# Reading a nanobody interface with a YqcC-like protein

The target is a bacterial YqcC-like domain-containing protein: MLTYLTRQQLIKLHDELVIAALWSATLPSESAMQSSAPFACDTMAFEQWLQFILIPKMHYLLDSAMPLPKAIAIAPMAEHVWAGKPEFCRIIKTITELDELLSETN

The starting binder is a nanobody: EVQLVESGGGLVQPGGSLRLSCAASGFSIRSTPWIGWVRRAPGKGEELVAYLDLSVGLTWYADSVKGRFTISADISKNTAYLQMNSLRVEDTAVYYCARMVYDPETDRVKIYWGQGTLVTVSS

This is the structural model for those sequences.
Amino acid sequence: MLTYLTRQQLIKLHDELVIAALWSATLPSESAMQSSAPFACDTMAFEQWLQFILIPKMHYLLDSAMPLPKAIAIAPMAEHVWAGKPEFCRIIKTITELDELLSETN
Amino acid sequence: EVQLVESGGGLVQPGGSLRLSCAASGFSIRSTPWIGWVRRAPGKGEELVAYLDLSVGLTWYADSVKGRFTISADISKNTAYLQMNSLRVEDTAVYYCARMVYDPETDRVKIYWGQGTLVTVSS
């Protein structure tokens, strides 16, 4: 089922962020968490947005059987942030696959 | 109303153990994506020590505590725990229970904090 695949992809994203040493032990401030900018780009790093905004939101929506975001297009941001850094290619692939799943969940 | 109450802090010698508790009210820990522990040491910022997401079975630990600390929960008591073994002087901090929850009305993730419990590791 697509819900199961989406949960598994979020777990994989978590694991890839930890493996790449991008999973932060530093919490963003409460004001940073309230950013209205795309990907909270004015207050936190992209990987912090994944960790502290995207992943908690997605698990909540899945747990509550609420509509998932459609066509969120996270992969272009990942490609931009990690351009020229091949050590992050697995994370980019994982995010690309998540974008593909979310494009199918409408 | 969401409330988090920490307990179990105190003074302990290096190598000792403590168990911190975080009693939650106003929500079920089963339904929250993240409940965890943050510490603030003197002269340092906040460090996320461990977290638990029961909905997907994830736990995470900072490298500084991995292998020594264990996060757990008792759903029937709506309480999360941090078992701290092999304590070191550098573990001295105020430990806060924290909950991060997505609010669909605001499309934001909110952080709820307890009052903190002091852990002092001193010989």

The site is largely helical. The binder's CDR3 loop lies across target F52 to M66 and M33 to S36, its CDR2 meets target I11, H14, W23, H59 and D63, and its framework touches target loop residues A25 and L27. All structures and binding outcomes here are computed rather than measured.

Numbering runs sequentially along each chain, without an antibody scheme. Each variant is made from the best design so far, called the reference.

## CDR3 and neighbouring CDR1

Is the binder predicted to bind the target better with R108Y? No, about the same. Binder R108 hydrogen-bonds to the backbone of target Q34 and S35, whereas tyrosine only rests against Q34. Those bonds seem dispensable, at least when a large side chain remains, and the reference stays.

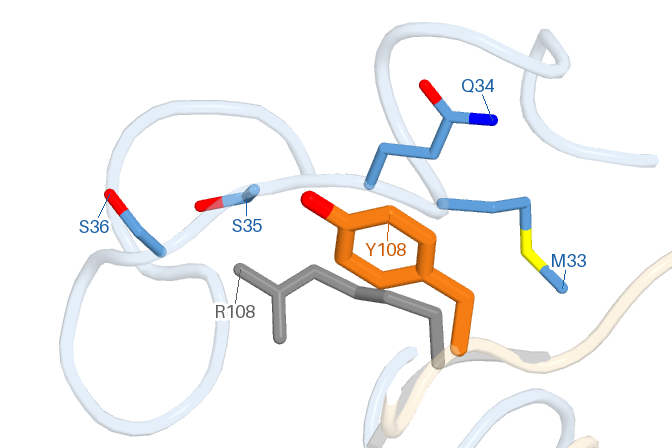
R108Y beside target M33 to S36, with the old side chain gray, the new one orange and target residues blue. Dashes in these pictures mark polar contacts in a single prediction; the discussion ignores those that don't recur across predictions.

Would you expect Y102T/R108W to loosen the binder's hold? Yes, the modelled hold loosens greatly. Binder Y102 lies against target K57, Y60 and L61 in the reference, but the variant cannot be placed reliably. Since position 108 has just tolerated an aromatic ring, losing Y102 is the likelier cause.

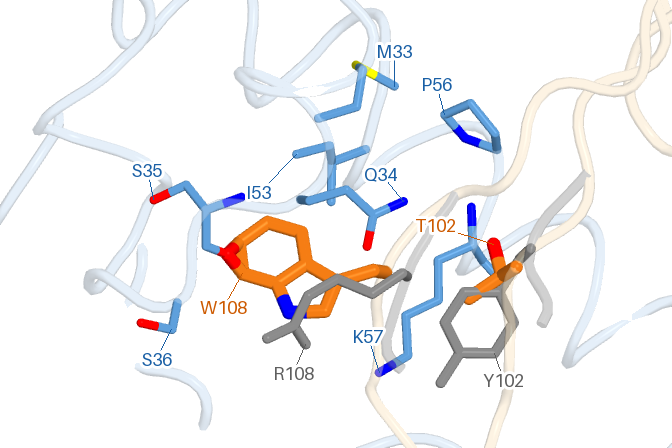
Y102T/R108W near target Q34, S35, P56 and K57.

Might D107E/R108I bind more poorly? Yes, poorer binding is expected. Glutamate keeps the charge of binder D107 but loses its salt bridge to target K57, perhaps because it is too long. Isoleucine touches target Q34 without arginine's hydrogen bonds, so either mutation could contribute.

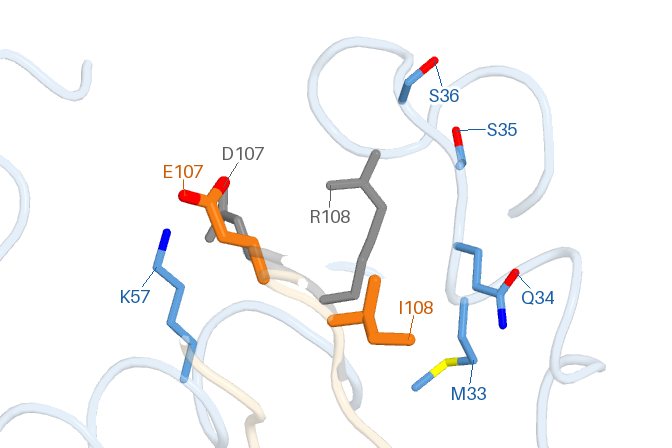
D107E/R108I with target Q34, S35 and K57.

Where does T32S land relative to the reference? Above it in predicted binding, so it becomes the new reference. Neither side chain at this CDR1 position keeps a steady contact with the target, although binder V101 now reaches target Y60. Removing a methyl group may let the loops settle differently.

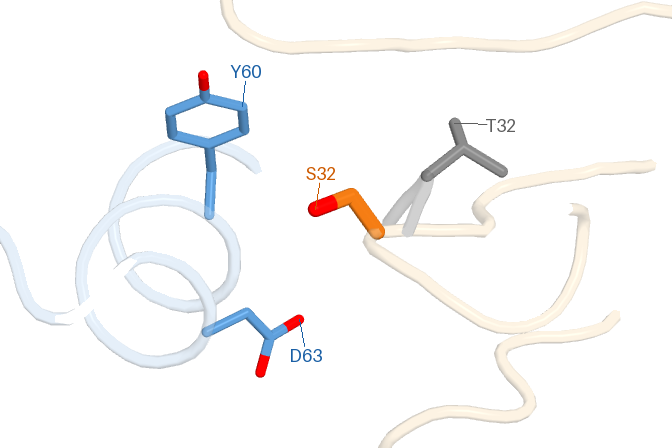
T32S near target Y60 and D63.

Does Y102L/R108T help or hurt? It hurts predicted binding badly. The mutations replace the binder's ring against target K57 and Y60 and its arginine bonded to the target Q34 backbone. No dependable arrangement emerges, so the new contacts cannot be read.

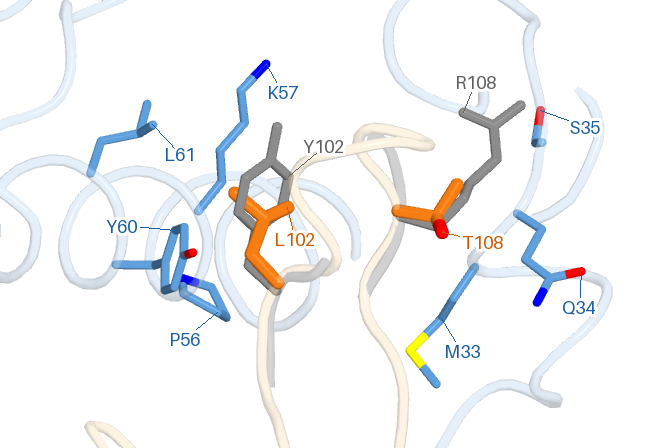
Y102L/R108T with target Q34, K57, Y60 and L61.

## CDR2 and CDR3 along the target's helices

How should D53A/S55G rank in binding the target? Below the reference, by prediction. In CDR2, binder D53 and S55 only graze target H59 and D63, respectively, and their replacements lose even that. Binder Y51 gains a hydrogen bond to target W23, apparently too little to compensate. The original polar pair may help shape the loop.

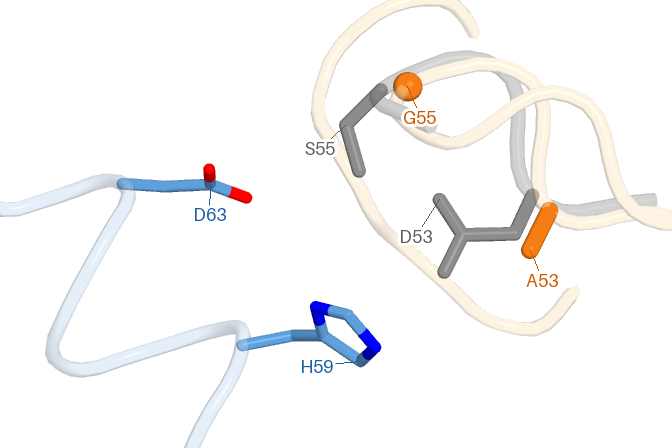
D53A/S55G beside target H59 and D63.

Does the binder do better with V109N? No, its computed binding is worse. Binder V109 sits against target M33 and I53, while asparagine instead hydrogen-bonds to the backbone of target F52 and I53. Binder W34 also loses contact with target W23 and P56. New hydrogen bonds probably do not repay the cost of putting an amide on a hydrophobic patch.

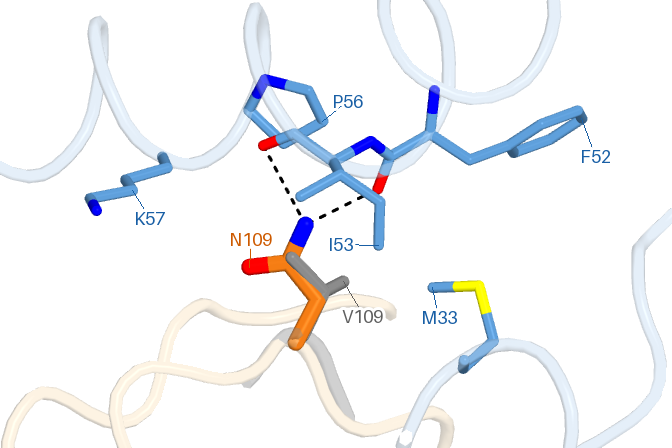
V109N among target M33, F52 and I53.

Would you expect M100L to loosen the hold? No, the predicted hold is essentially unchanged, and the mutation is not kept. In CDR3, leucine preserves methionine's contact with target F52 and adds P56. Gains and losses elsewhere may balance: binder I111 picks up target L27, for example, while binder V38 loses it.

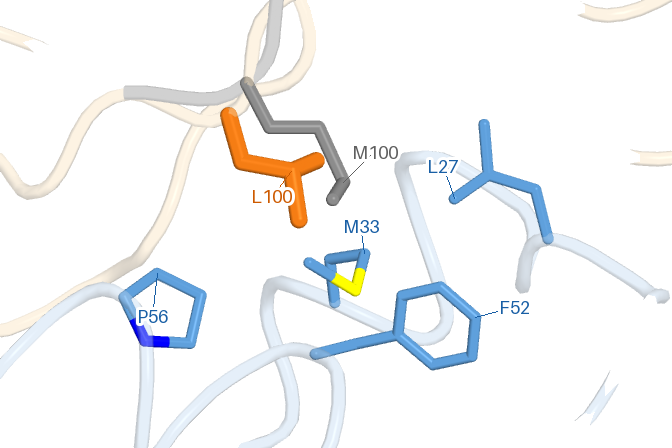
M100L with target L27, F52 and P56.

Might D53T/R108G be expected to bind more poorly? Yes, weaker binding is predicted. Binder T53 sits more fully against target H59 than aspartate does, but G108 gives up the hydrogen bond and packing at target Q34. Glycine may also make CDR3 floppier, though the two mutations' effects cannot be separated.

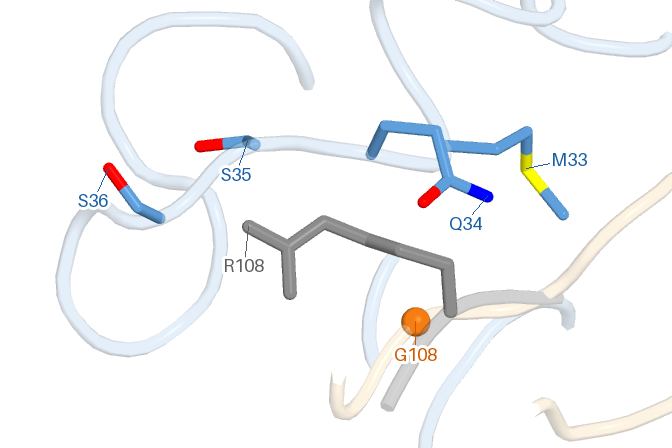
R108G beside target M33 to S36.

Where does S55N/Y102E land relative to the reference? Far below it in predicted binding, with no trustworthy placement on the target. Binder S55 only brushes target D63, whereas Y102 lies against target K57 and Y60, so suspicion falls on the tyrosine's replacement.

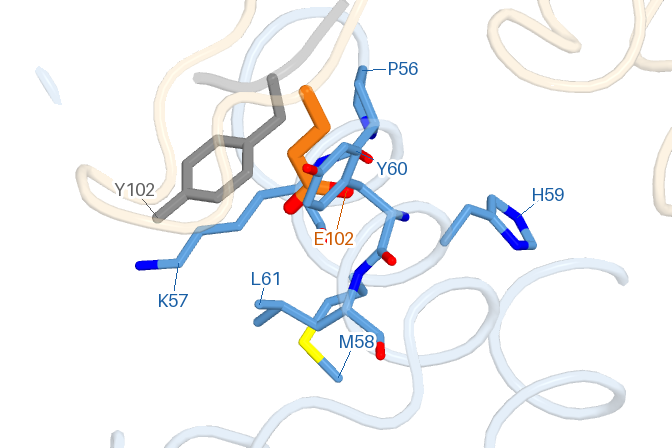
Y102E from the double variant, overlaid on the reference pose near target K57 and Y60.

Does Y102E alone help or hurt? It hurts severely in the prediction, again leaving the bound arrangement uncertain. This mutation is therefore enough for a large loss. Glutamate might look like a partner for target K57, but it presumably cannot replace a broad ring lying against that lysine and target Y60.

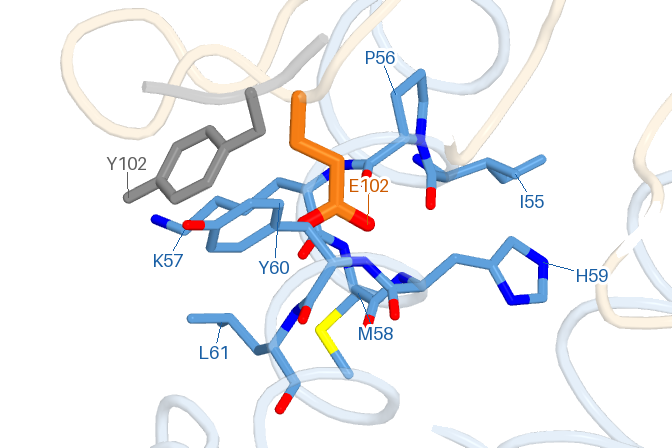
Y102E alone, overlaid on the reference pose near target K57, Y60 and L61.

How should Y51M rank? Below the reference in modelled binding. Methionine keeps this CDR2 position against target W23 but loses the hydrogen bond to target H14. Binder W60 gains contacts with target V18 and S24, yet tyrosine's combination of ring and hydroxyl seems to suit the site better.

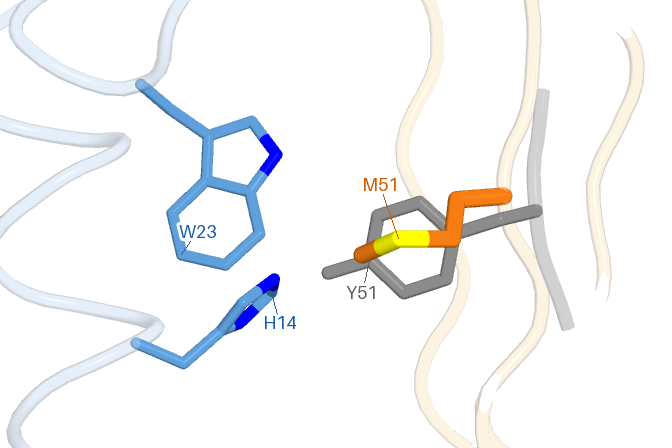
Y51M with target H14 and W23.

## The length of CDR3 and the loops beside it

Is the binder expected to bind better with M100L/V101I? Yes, better, and both mutations join T32S in the reference. Binder L100 touches target P56 as well as F52, while I101 loses valine's contact with target Y60. Because M100L alone is neutral, the gain appears to need V101I, by itself or with leucine. Its contacts do not explain why.

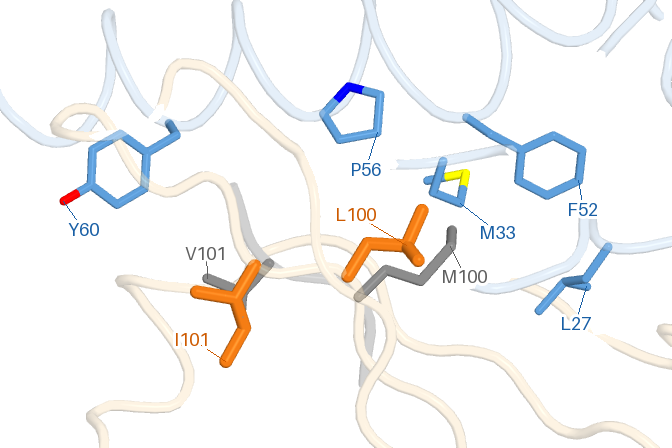
M100L/V101I with target F52, P56 and Y60.

Would you expect W34F/I111M to loosen the hold? Yes, it is predicted to loosen. In CDR1, the smaller ring trades target F52 for I55, P56 and H59. In CDR3, methionine meets target L27 and M33 just as isoleucine does. Either could fit less snugly, since touching more residues need not mean better packing.

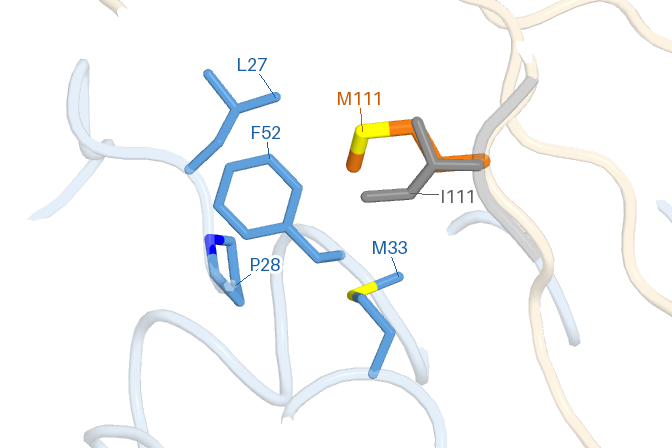
I111M beside target L27, P28 and M33.

Might T59H/D107W bind more poorly? Yes, much poorer binding is expected. Binder position 59 skims target H14 either way, but tryptophan at 107 loses the salt bridge to target K57 and finds no steady partner. Binder Y102, P104 and V109 also shed contacts, suggesting a wider disturbance of CDR3.

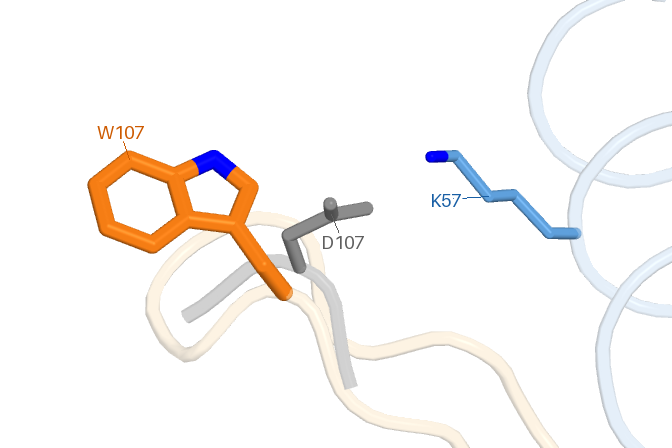
D107W near target K57.

Where does Y102L/R108K land? Far below the reference in computed binding. Lysine preserves arginine's contacts with target Q34, which points toward Y102L. Leucine still touches target K57 and Y60 but misses L61, and binder P104 comes away from target Y60 and M66. Hydrophobicity alone seems insufficient at position 102.

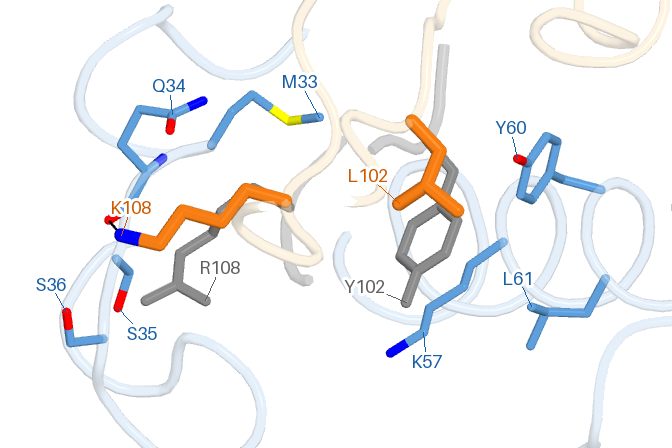
Y102L/R108K with target Q34, K57, Y60 and L61.

Does R30S/P33G help or hurt? It helps predicted binding, and both mutations are kept. In CDR1, binder R30 and P33 lightly touch target D63, with P33 also grazing target H59. Their replacements make no steady contact, but binder S32 now settles against target Y60 and D63. A less bulky, more flexible loop may allow that approach.

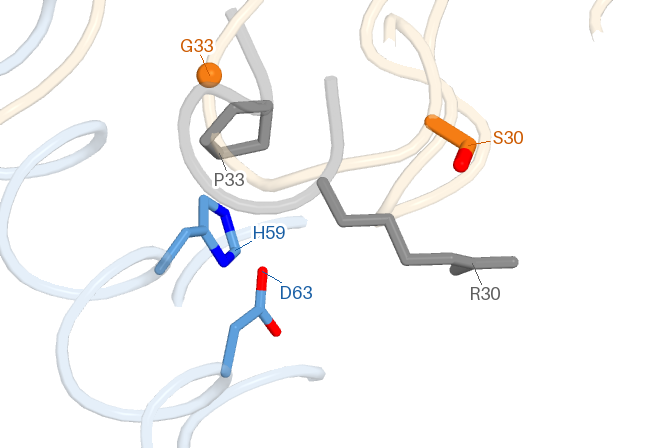
R30S/P33G near target H59 and D63.

## The interface as a whole

The best design overall carries R30S/T32S/P33G/M100L/V101I. It is predicted to bind far better than the start, with a confidently modelled interface.

Its sequence is: EVQLVESGGGLVQPGGSLRLSCAASGFSISSSGWIGWVRRAPGKGEELVAYLDLSVGLTWYADSVKGRFTISADISKNTAYLQMNSLRVEDTAVYYCARLIYDPETDRVKIYWGQGTLVTVSS

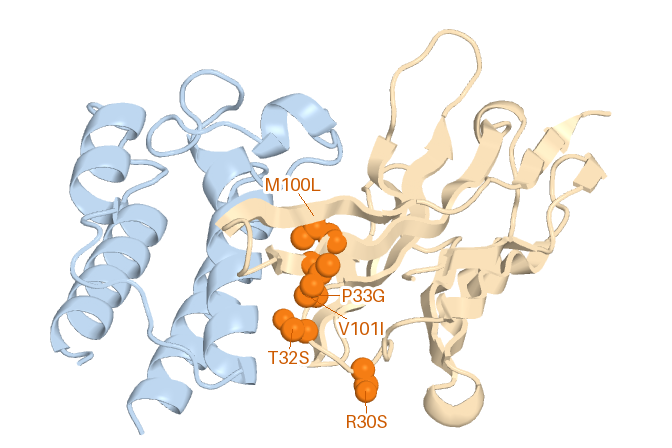
The final complex, with the target pale blue, the binder pale orange and side chains that differ from the start as orange spheres.

The predictions favor a binder anchored by CDR3. The clearest preference is for tyrosine at 102 against target K57 and Y60. Hydrophobic V109 suits target M33 and I53, and aspartate at 107 appears to suit target K57, although it is only ever changed alongside another residue. Position 108 accepts arginine or tyrosine beside target Q34.

Around that anchor, the predictions favor binder Y51 near target H14 and W23, the L100/I101 pair by target P56 and Y60, and small CDR1 residues near target D63. They argue against replacing Y102 with a non-aromatic side chain, putting an amide at 109, or giving up the salt bridge to target K57.